# Fitting a minibinder to a helix of a PadR regulator

A proline sits inside a helix of this target, an unusual home for a residue whose ring leaves no backbone NH for hydrogen bonding. Around it lie alanines, a valine and an isoleucine, bordered by polar and charged side chains. The surface belongs to a bacterial transcriptional regulator of the PadR family, and its partner here is a 91-residue minibinder.

Target sequence: MTVAASRRTELLRGVLDLCLLAVISESPAYGYEMTKRLGDRGLVRVGEGSIYPLLGRLERDGLVETYRARSSNGGPPRKYYRPSQAGRVALAIGLPEWRATRDAVDAVLASARIEGAS

Starting binder: MESIEELLEKMREIIARKDIGDTKEMQEVLRQLIKKLKDDEEARRVLELFLRILKKADPKDYREVFKVGFKRLIRFFKQKGFIPEDVEEDQ

The predicted pose of the binder on its target:
């Protein structure tokens, strides 16, 4: 993959970031809770090892805030994430941007021919 | 009347300031953008949400909200075809 990677590659990275922002906008969460919420909506195979680099980027970009608290189930304090004010802006603008991209991709894929269909 | 690109340059200038004491000037730029783009309901809604967030922002967050909002707004405007693809997204 070149330095001038396709916009599709960059969009795929941005989609997961947007998903994480959306999930924590419902209520603050730590890593395991995020993977569970994503999986409950069909984004299985997105484990904690996959999301922590994304969370690091979101934190460096100022899109999330963190605090430590115990979960309702007890155990050691966990690092909880919630959207920052900037993160709320990113989510608000990112949703229509994603919808337009989704619709364009769907339109292209709708022309696909699948050999062997009856 | 100022063009969309001139209004975006005003946003860039506000973000570049050494100190950002309030959000009033940024709010005014957003209001002018809303007026220019009122016939695009999606753009108007995005800009109104940004404006609402600015009105409630904590002073410690002003610069970050401005920078993130500006960068994301540029991307959105490119996608809508309001501005050329080569407009710089950074502050």
């Amino acid at each position: 993959m070149t330095v001038a990677a396709s916009r599709r590659t960059e969009l795929l990275r941005g989609v997961l970031d947007l998903c994480l922002l959306a999930v924590i906008s419902e209520s603050p969460a730590y890593g395991y809770e995020m993977t569970k919420r994503l999986g409950d909506r069909g984004l299985v195979r997105v484990g904690e090892g996959s999301i922590y680099p994304l969370l690091g980027r979101l934190e460096r970009d100022g899109l999330v805030e963190t605090y430590r608290a115990r979960s309702s189930n007890g155990g050691p304090p966990r690092k909880y994430y919630r959207p920052s004010q900037a993160g709320r802006v990113a989510l608000a603008i990112g949703l229509p941007e994603w919808r337009a991209t989704r619709d364009a991709v769907d339109a292209v894929l709708a022309s696909a021919r699948i050999e062997g269909a009856s | 009347m100022e063009s969309i690109e001139e209004l975006l340059e005003k946003m860039r200038e506000i973000i570049a300031r050494k100190d950002i004491g309030d959000t009033k000037e940024m709010q005014e730029v957003l209001r002018q953008l809303i007026k220019k783009l009122k016939d695009d309901e999606e753009a108007r809604r995005v800009l109104e949400l940004f404006l609402r967030i600015l009105k409630k922002a904590d002073p410690k967050d002003y610069r970050e909200v401005f920078k993130v909002g500006f960068k994301r707004l540029i991307r959105f405007f490119k996608q809508k075809g309001f501005i050329p693809e080569d407009v710089e997204e950074d502050q």

Every structure and binding outcome here comes from computation, not experiment.

At the start, the binder's helix 3 lies against target R88, V89, A92, I93 and the proline, P96, while its helix 4 runs from target Q85 to T101. Each variant is made from the best design so far, the baseline, and compared with it. All mutations are in the binder.

## Where helix 4 meets the target helix

What does R72->N do, given that binder R72 rests against target A90 and I93? Predicted affinity decreases sharply, and the baseline stands. The variant cannot be placed reliably on the target. Arginine's long stem probably serves as a hydrophobic surface, which short, polar asparagine cannot supply.

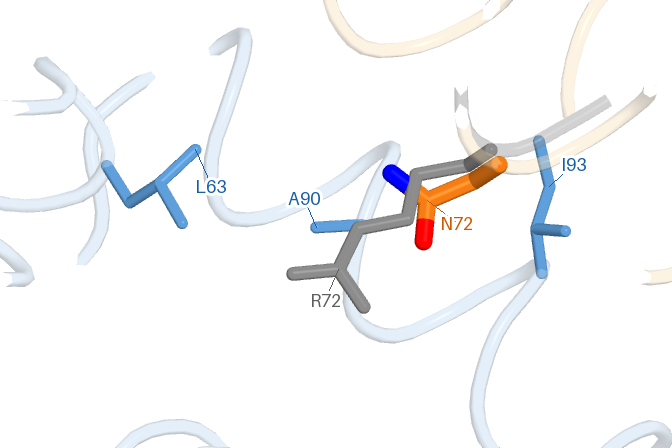
R72->N near target L63, A90 and I93, with the old side chain in gray, the new one in orange and target residues in blue. Dashes in these pictures mark polar contacts in a single prediction; the text goes by what most predictions agree on, which may be fewer bonds.

Binder F76 lies against target I93 and P96, so what follows from F76->Y? Predicted affinity increases, and this variant becomes the baseline. Tyrosine keeps both contacts and extends to target E97, while binder L73 now meets target I93. The ring likely preserves the hydrophobic fit, with the hydroxyl suiting the polar border.

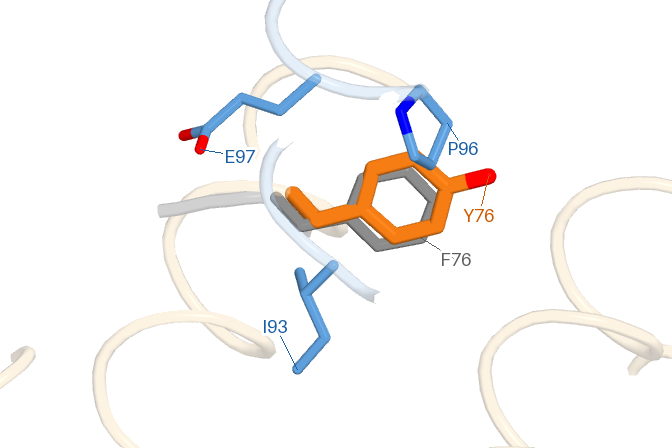
F76->Y beside target I93, P96 and E97.

How does R75->Y fare, where binder R75 forms a salt bridge with target E97? Predicted affinity decreases, so arginine stays. The tyrosine only grazes E97, and the lost charge pairing is the likely cost.

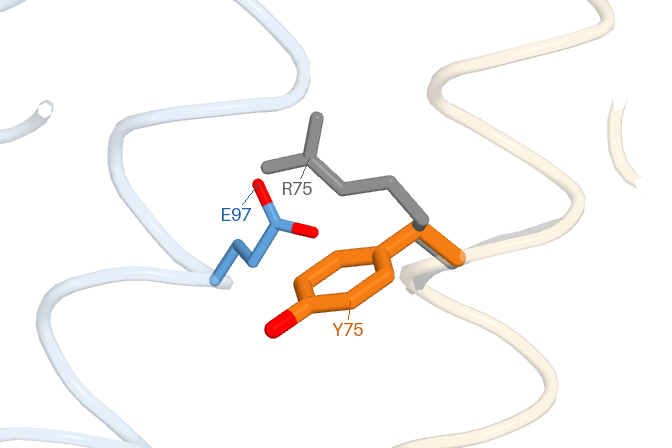
R75->Y beside target E97.

What happens when F50->I, D61->V, R72->Y and Q79->L come together? Binder F50 contacts target V89, binder D61 sits near the like-charged target E65, and R72 covers target A90 and I93. Binder Q79 touches target E97 and A100 and hydrogen-bonds to the E97 backbone and T101.

The result is a large decrease in predicted affinity, and the set is dropped. No dependable binding arrangement emerges. Losing R72 is a plausible cause, given its earlier replacement, but the four effects cannot be separated.

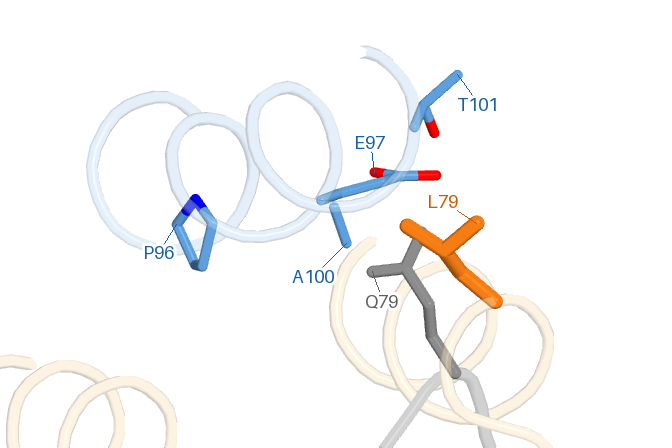
Q79->L with target P96, E97, A100 and T101.

## The edges of the interface

Binder E42 leans on target P96, so what does a ring do here, with E42->Y? Predicted affinity decreases steeply, and glutamate is retained. The tyrosine hardly reaches P96, and binder L73 and Y76 both lose contact with target I93. Binder D61 also parts from target E65. The bulky ring may be shifting the whole binder out of register.

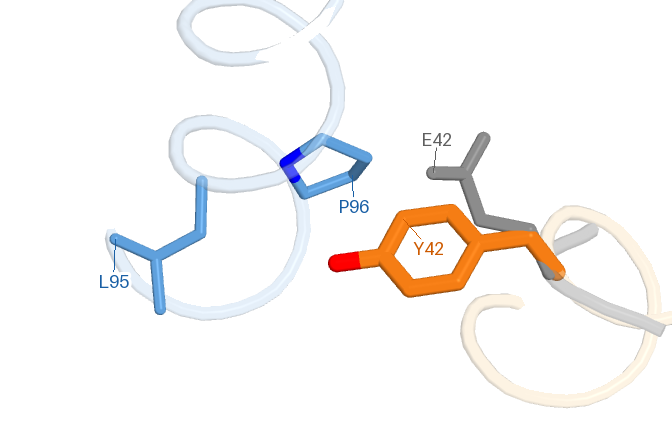
E42->Y beside target L95 and P96.

What about D61->N, at the binder aspartate that lies near the negative charge of target E65? This brings an increase in predicted affinity, and N61 joins the baseline. It hydrogen-bonds to target Q85, as the backbones of binder K56 and D58 now do too. Swapping an acid for an amide of similar size probably relieves repulsion and lets this region settle around Q85.

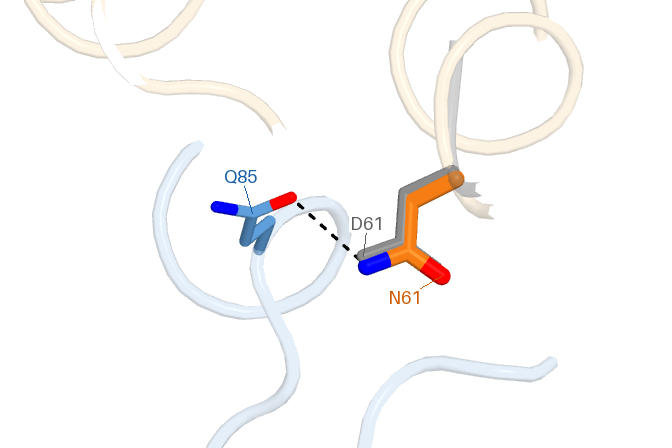
D61->N in the binder, beside target Q85.

## Along helix 4 and the loop beyond

How does the binder respond to R72->A, which trims the side chain lying over target A90 and I93 to a methyl group? Predicted affinity decreases greatly, and R72 stays. The binder's placement becomes uncertain. Polar asparagine and nonpolar alanine fare alike, suggesting that this position needs reach.

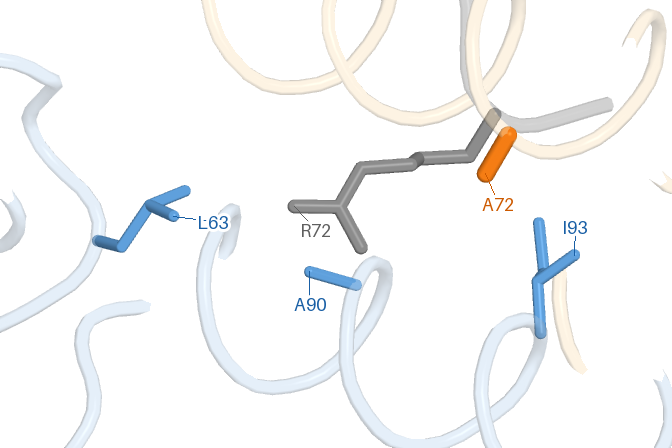
R72->A near target L63, A90 and I93.

Does I83->V matter, at a binder loop residue with no lasting target contact? Predicted affinity is about the same, and the baseline keeps I83. Valine makes no steady contact either, so the interface presumably never feels the missing carbon.

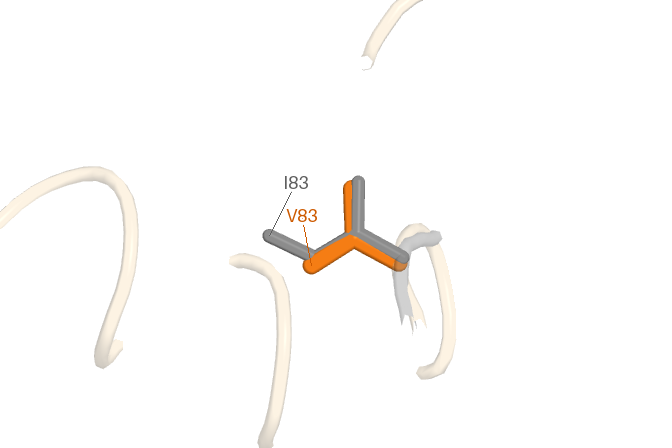
I83->V, with no target residue close enough to be drawn.

Binder E64 only brushes target D61, G62 and A86, so what comes of E64->A? There is little change in predicted affinity, and the mutation is not adopted. Alanine retains a faint contact with A86. The rest of the glutamate appears to add little.

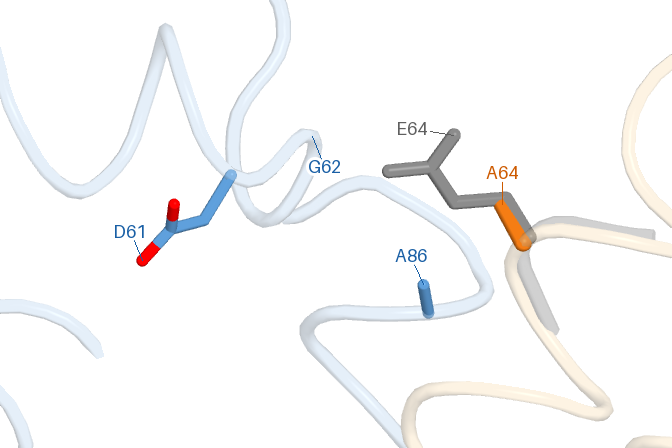
E64->A near target D61, G62 and A86.

What does Y76->I do to the binder position that spans target I93, P96 and E97? A large decrease in predicted affinity leaves tyrosine in place. Isoleucine contacts only P96. Both phenylalanine and tyrosine bridge I93 and P96, so the breadth of an aromatic ring seems to matter more than hydrophobicity alone.

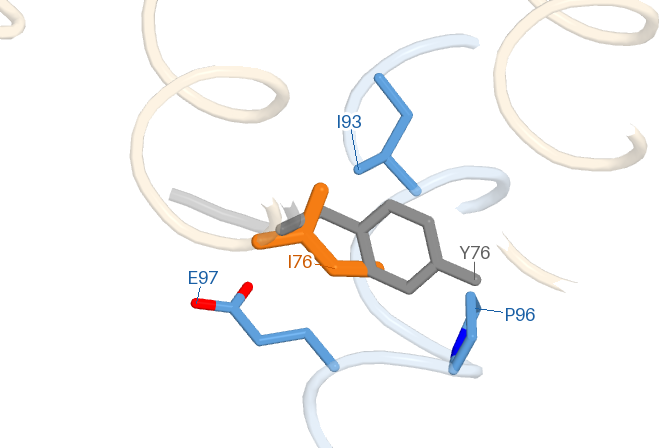
Y76->I beside target I93, P96 and E97.

## Helices 3 and 4 side by side

What is the joint effect of V46->A, K56->E, V68->T and Q79->A? Binder V46 sits against target I93 and P96, the K56 backbone bonds to target Q85, and V68 contacts target L63, A86 and A90. Binder Q79 has its hydrogen bonds to target E97 and T101 and its contact with A100.

Predicted affinity increases, and all four mutations enter the baseline. Binder E56 keeps the backbone bond and adds a salt bridge to target R88. T68 holds target A86 and A90 but gives up L63, while A46 and A79 only skim the target. Elsewhere, binder F50 gains target I93, and binder R75 settles against target E97. The new charge pair may help, and smaller side chains may let their neighbors move closer, but no single mutation can take the credit.

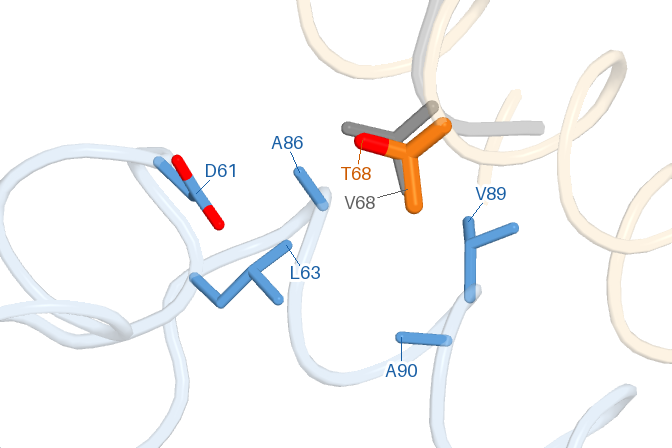
V68->T among target D61, L63, A86, V89 and A90.

How do E42->N, N61->Q, G69->E and A79->L fare as a group? Binder E42 now pairs with target R99 as well as touching P96, and N61 bonds to target Q85. Binder G69 grazes target V89 and I93, and A79 grazes target E97, A100 and T101.

Predicted affinity decreases sharply, leaving the baseline as it is. The modelled complex is too uncertain to show new contacts. Possible causes include losing the R99 salt bridge and pushing a charge at position 69 toward hydrophobic target residues.

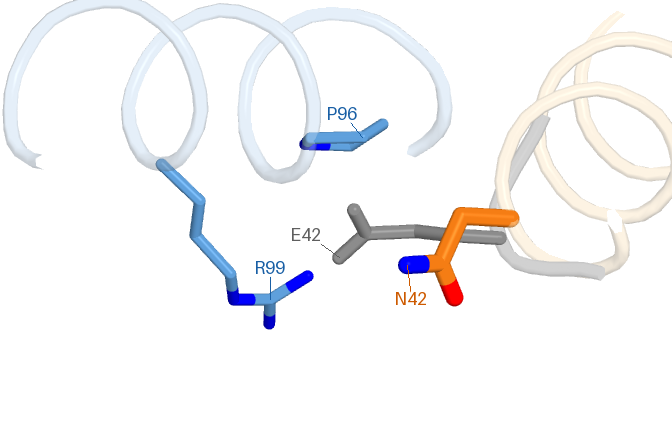
E42->N near target P96 and R99, with the variant laid onto the baseline's pose.

And what of F50->M, A57->G, T68->I and A79->P? Binder F50 covers target V89 and I93, and T68 covers target A86 and A90. Binder A57 lightly touches target Q85, as A79 does target E97, A100 and T101.

The combination produces a steep decrease in predicted affinity and is discarded. M50 keeps only target V89, I68 trades target A86 for L63, G57 still brushes Q85, and P79 has no lasting contact. Helix 3 rearranges its contacts: binder A46 gains target A92 and I93, L49 moves from target A92 to R88, I53 loses target V89, and E56 loses its bond to target Q85. Proline may distort helix 4 and glycine may loosen the loop, though neither is tested alone.

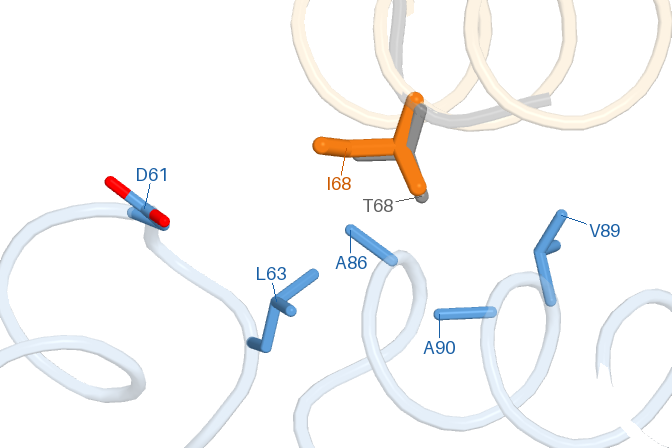
T68->I among target D61, L63, A86, V89 and A90.

## The loops and the face of helix 4

Binder D58 hydrogen-bonds to target Q85 through its backbone, so what does D58->E change? Predicted affinity holds roughly steady, and D58 remains. Glutamate makes the same bond, which likely depends little on the length of the side chain.

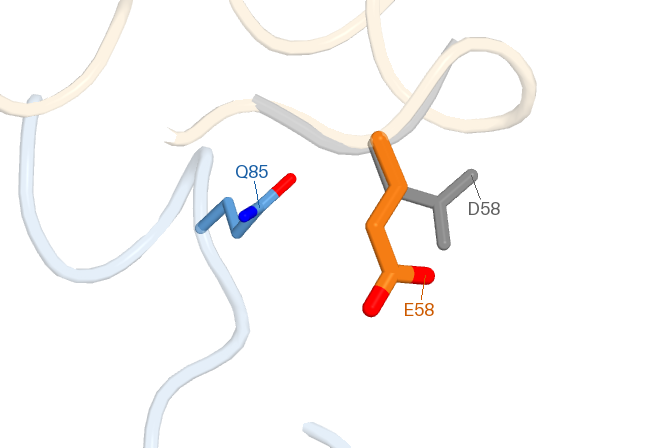
D58->E beside target Q85.

What happens with L73->V, which shortens a binder residue resting on target I93? Predicted affinity scarcely moves, and the baseline keeps leucine. Valine only just reaches I93, suggesting that close contact from this position is dispensable.

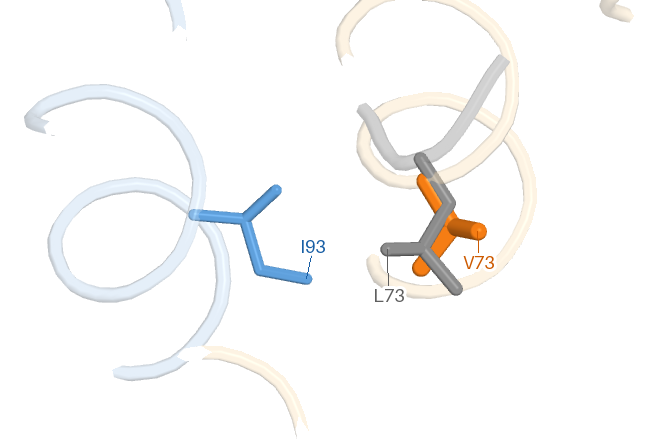
L73->V beside target I93.

How does E64->A behave in the present baseline, where binder E64 sits more closely against target A86? Once more predicted affinity is essentially unchanged, and E64 stays. Alanine makes just a glancing contact with A86. Similar results in two backgrounds suggest that the glutamate contributes little.

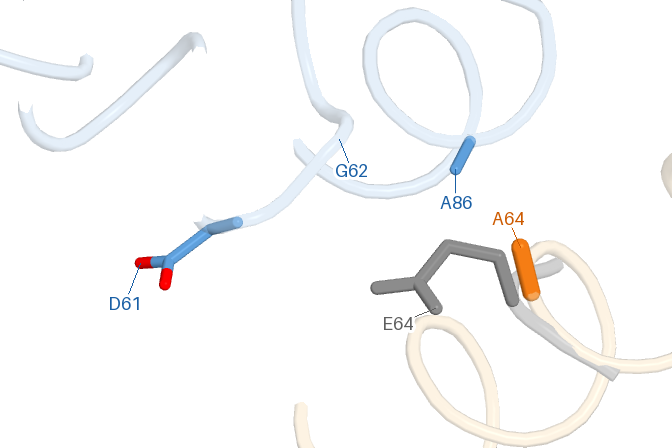
E64->A with target D61, G62 and A86.

What do D58->T, E64->V, T68->D and Y76->I do together? The binder's D58 backbone bonds to target Q85, E64 and T68 share target A86, T68 also meets A90, and Y76 spans target I93, P96 and E97.

Predicted affinity decreases greatly, and none is kept. The binder finds no well-defined position. Y76->I is costly by itself in an earlier baseline and could account for this, while a charge at position 68, facing two target alanines, may add to the cost.

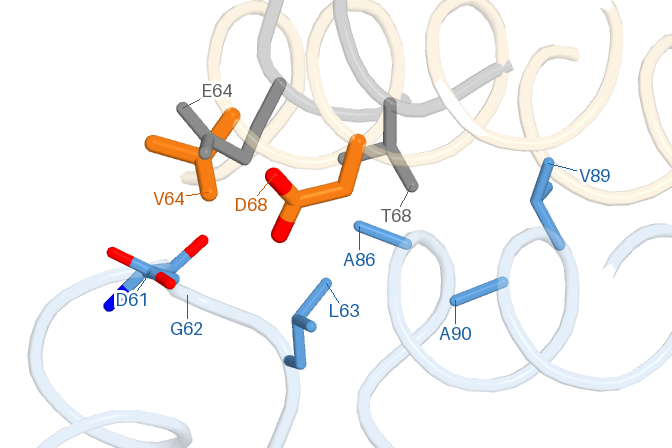
T68->D and E64->V near target D61, G62, L63, A86, V89 and A90, with the variant laid onto the baseline's pose.

Where do E64->D, G69->F, L73->I and A79->T lead? Binder E64 contacts target A86, and L73 contacts target I93. Binder G69 lies at the fringe of target V89 and I93, and A79 at the fringe of target E97, A100 and T101.

They lead to a large decrease in predicted affinity, so the baseline stands. F69 presses against target V89 and I93, and T79 meets target A100, while D64 and I73 keep only faint contacts. Binder A46 gains target A92 and I93, and T68 gains target V89, but binder F50 and Y76 both lose I93. The new ring may crowd the established rings off that residue, although the other mutations could contribute.

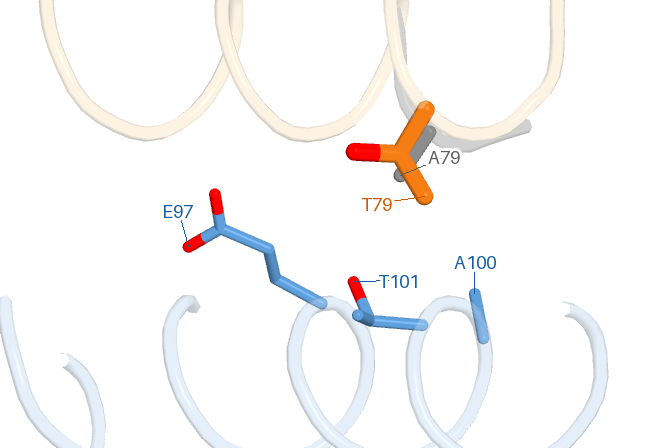
A79->T beside target E97, A100 and T101.

Does E2->L have an effect, near the binder's N-terminus where glutamate makes no sustained target contact? Predicted affinity stays about level, and the mutation is left out. Leucine does not engage the target either, which probably explains the result.

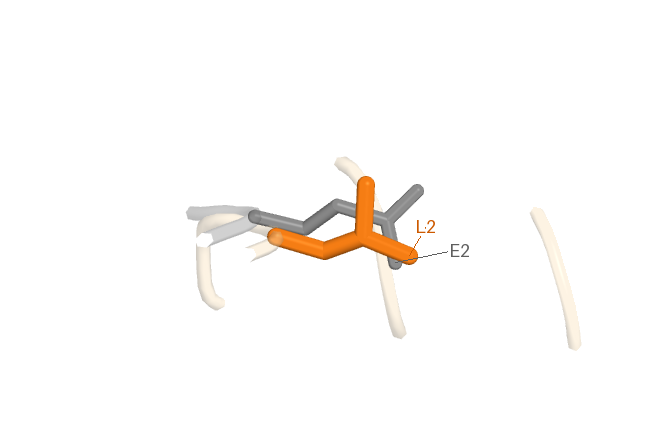
E2->L, with no target residue near enough to be drawn.

## The whole interface

The best design carries V46->A, K56->E, D61->N, V68->T, F76->Y and Q79->A. Its predicted affinity is far higher than that of the starting binder, and its interface is modelled with confidence.

Final binder: MESIEELLEKMREIIARKDIGDTKEMQEVLRQLIKKLKDDEEARRALELFLRILKEADPKNYREVFKTGFKRLIRYFKAKGFIPEDVEEDQ

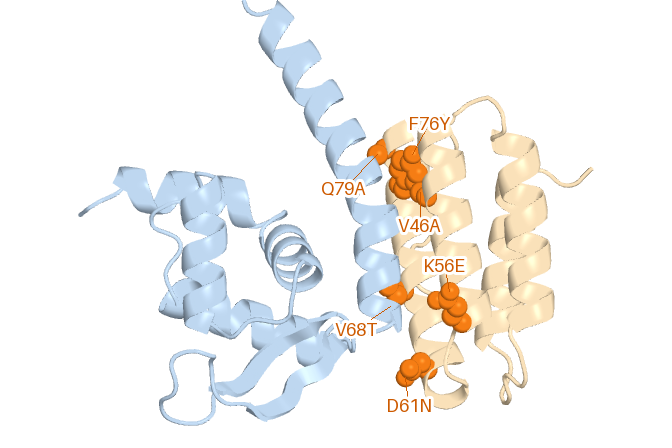
The final complex, with the target in pale blue, the binder in pale orange and side chains that differ from the start as orange spheres.

The predictions favor a binder that covers the target's hydrophobic stripe from A86 to P96. That calls for a long side chain at binder position 72, where arginine lies over target A90 and I93, and an aromatic ring at 76, preferably tyrosine, across target I93, P96 and E97. Binder L49, F50, I53, V65 and T68 complete the cover, though their individual contributions are untested.

Around the stripe, the predictions favor matched polar partners: a neutral asparagine at binder position 61 for target Q85, arginine at 75 for target E97, and glutamate at 42 near target P96 and R99. Glutamate at 56, facing target R88, is favored as part of a set with threonine at 68 and alanines at 46 and 79. Binder positions 2, 58, 64, 73 and 83 tolerate the single mutations tried.

The predictions argue against shortening R72, removing the ring at 76, putting tyrosine at 42 or 75, or leaving an acid at 61. Larger residues at binder G69 and proline at 79 also deserve caution, though that evidence comes only from combined mutations.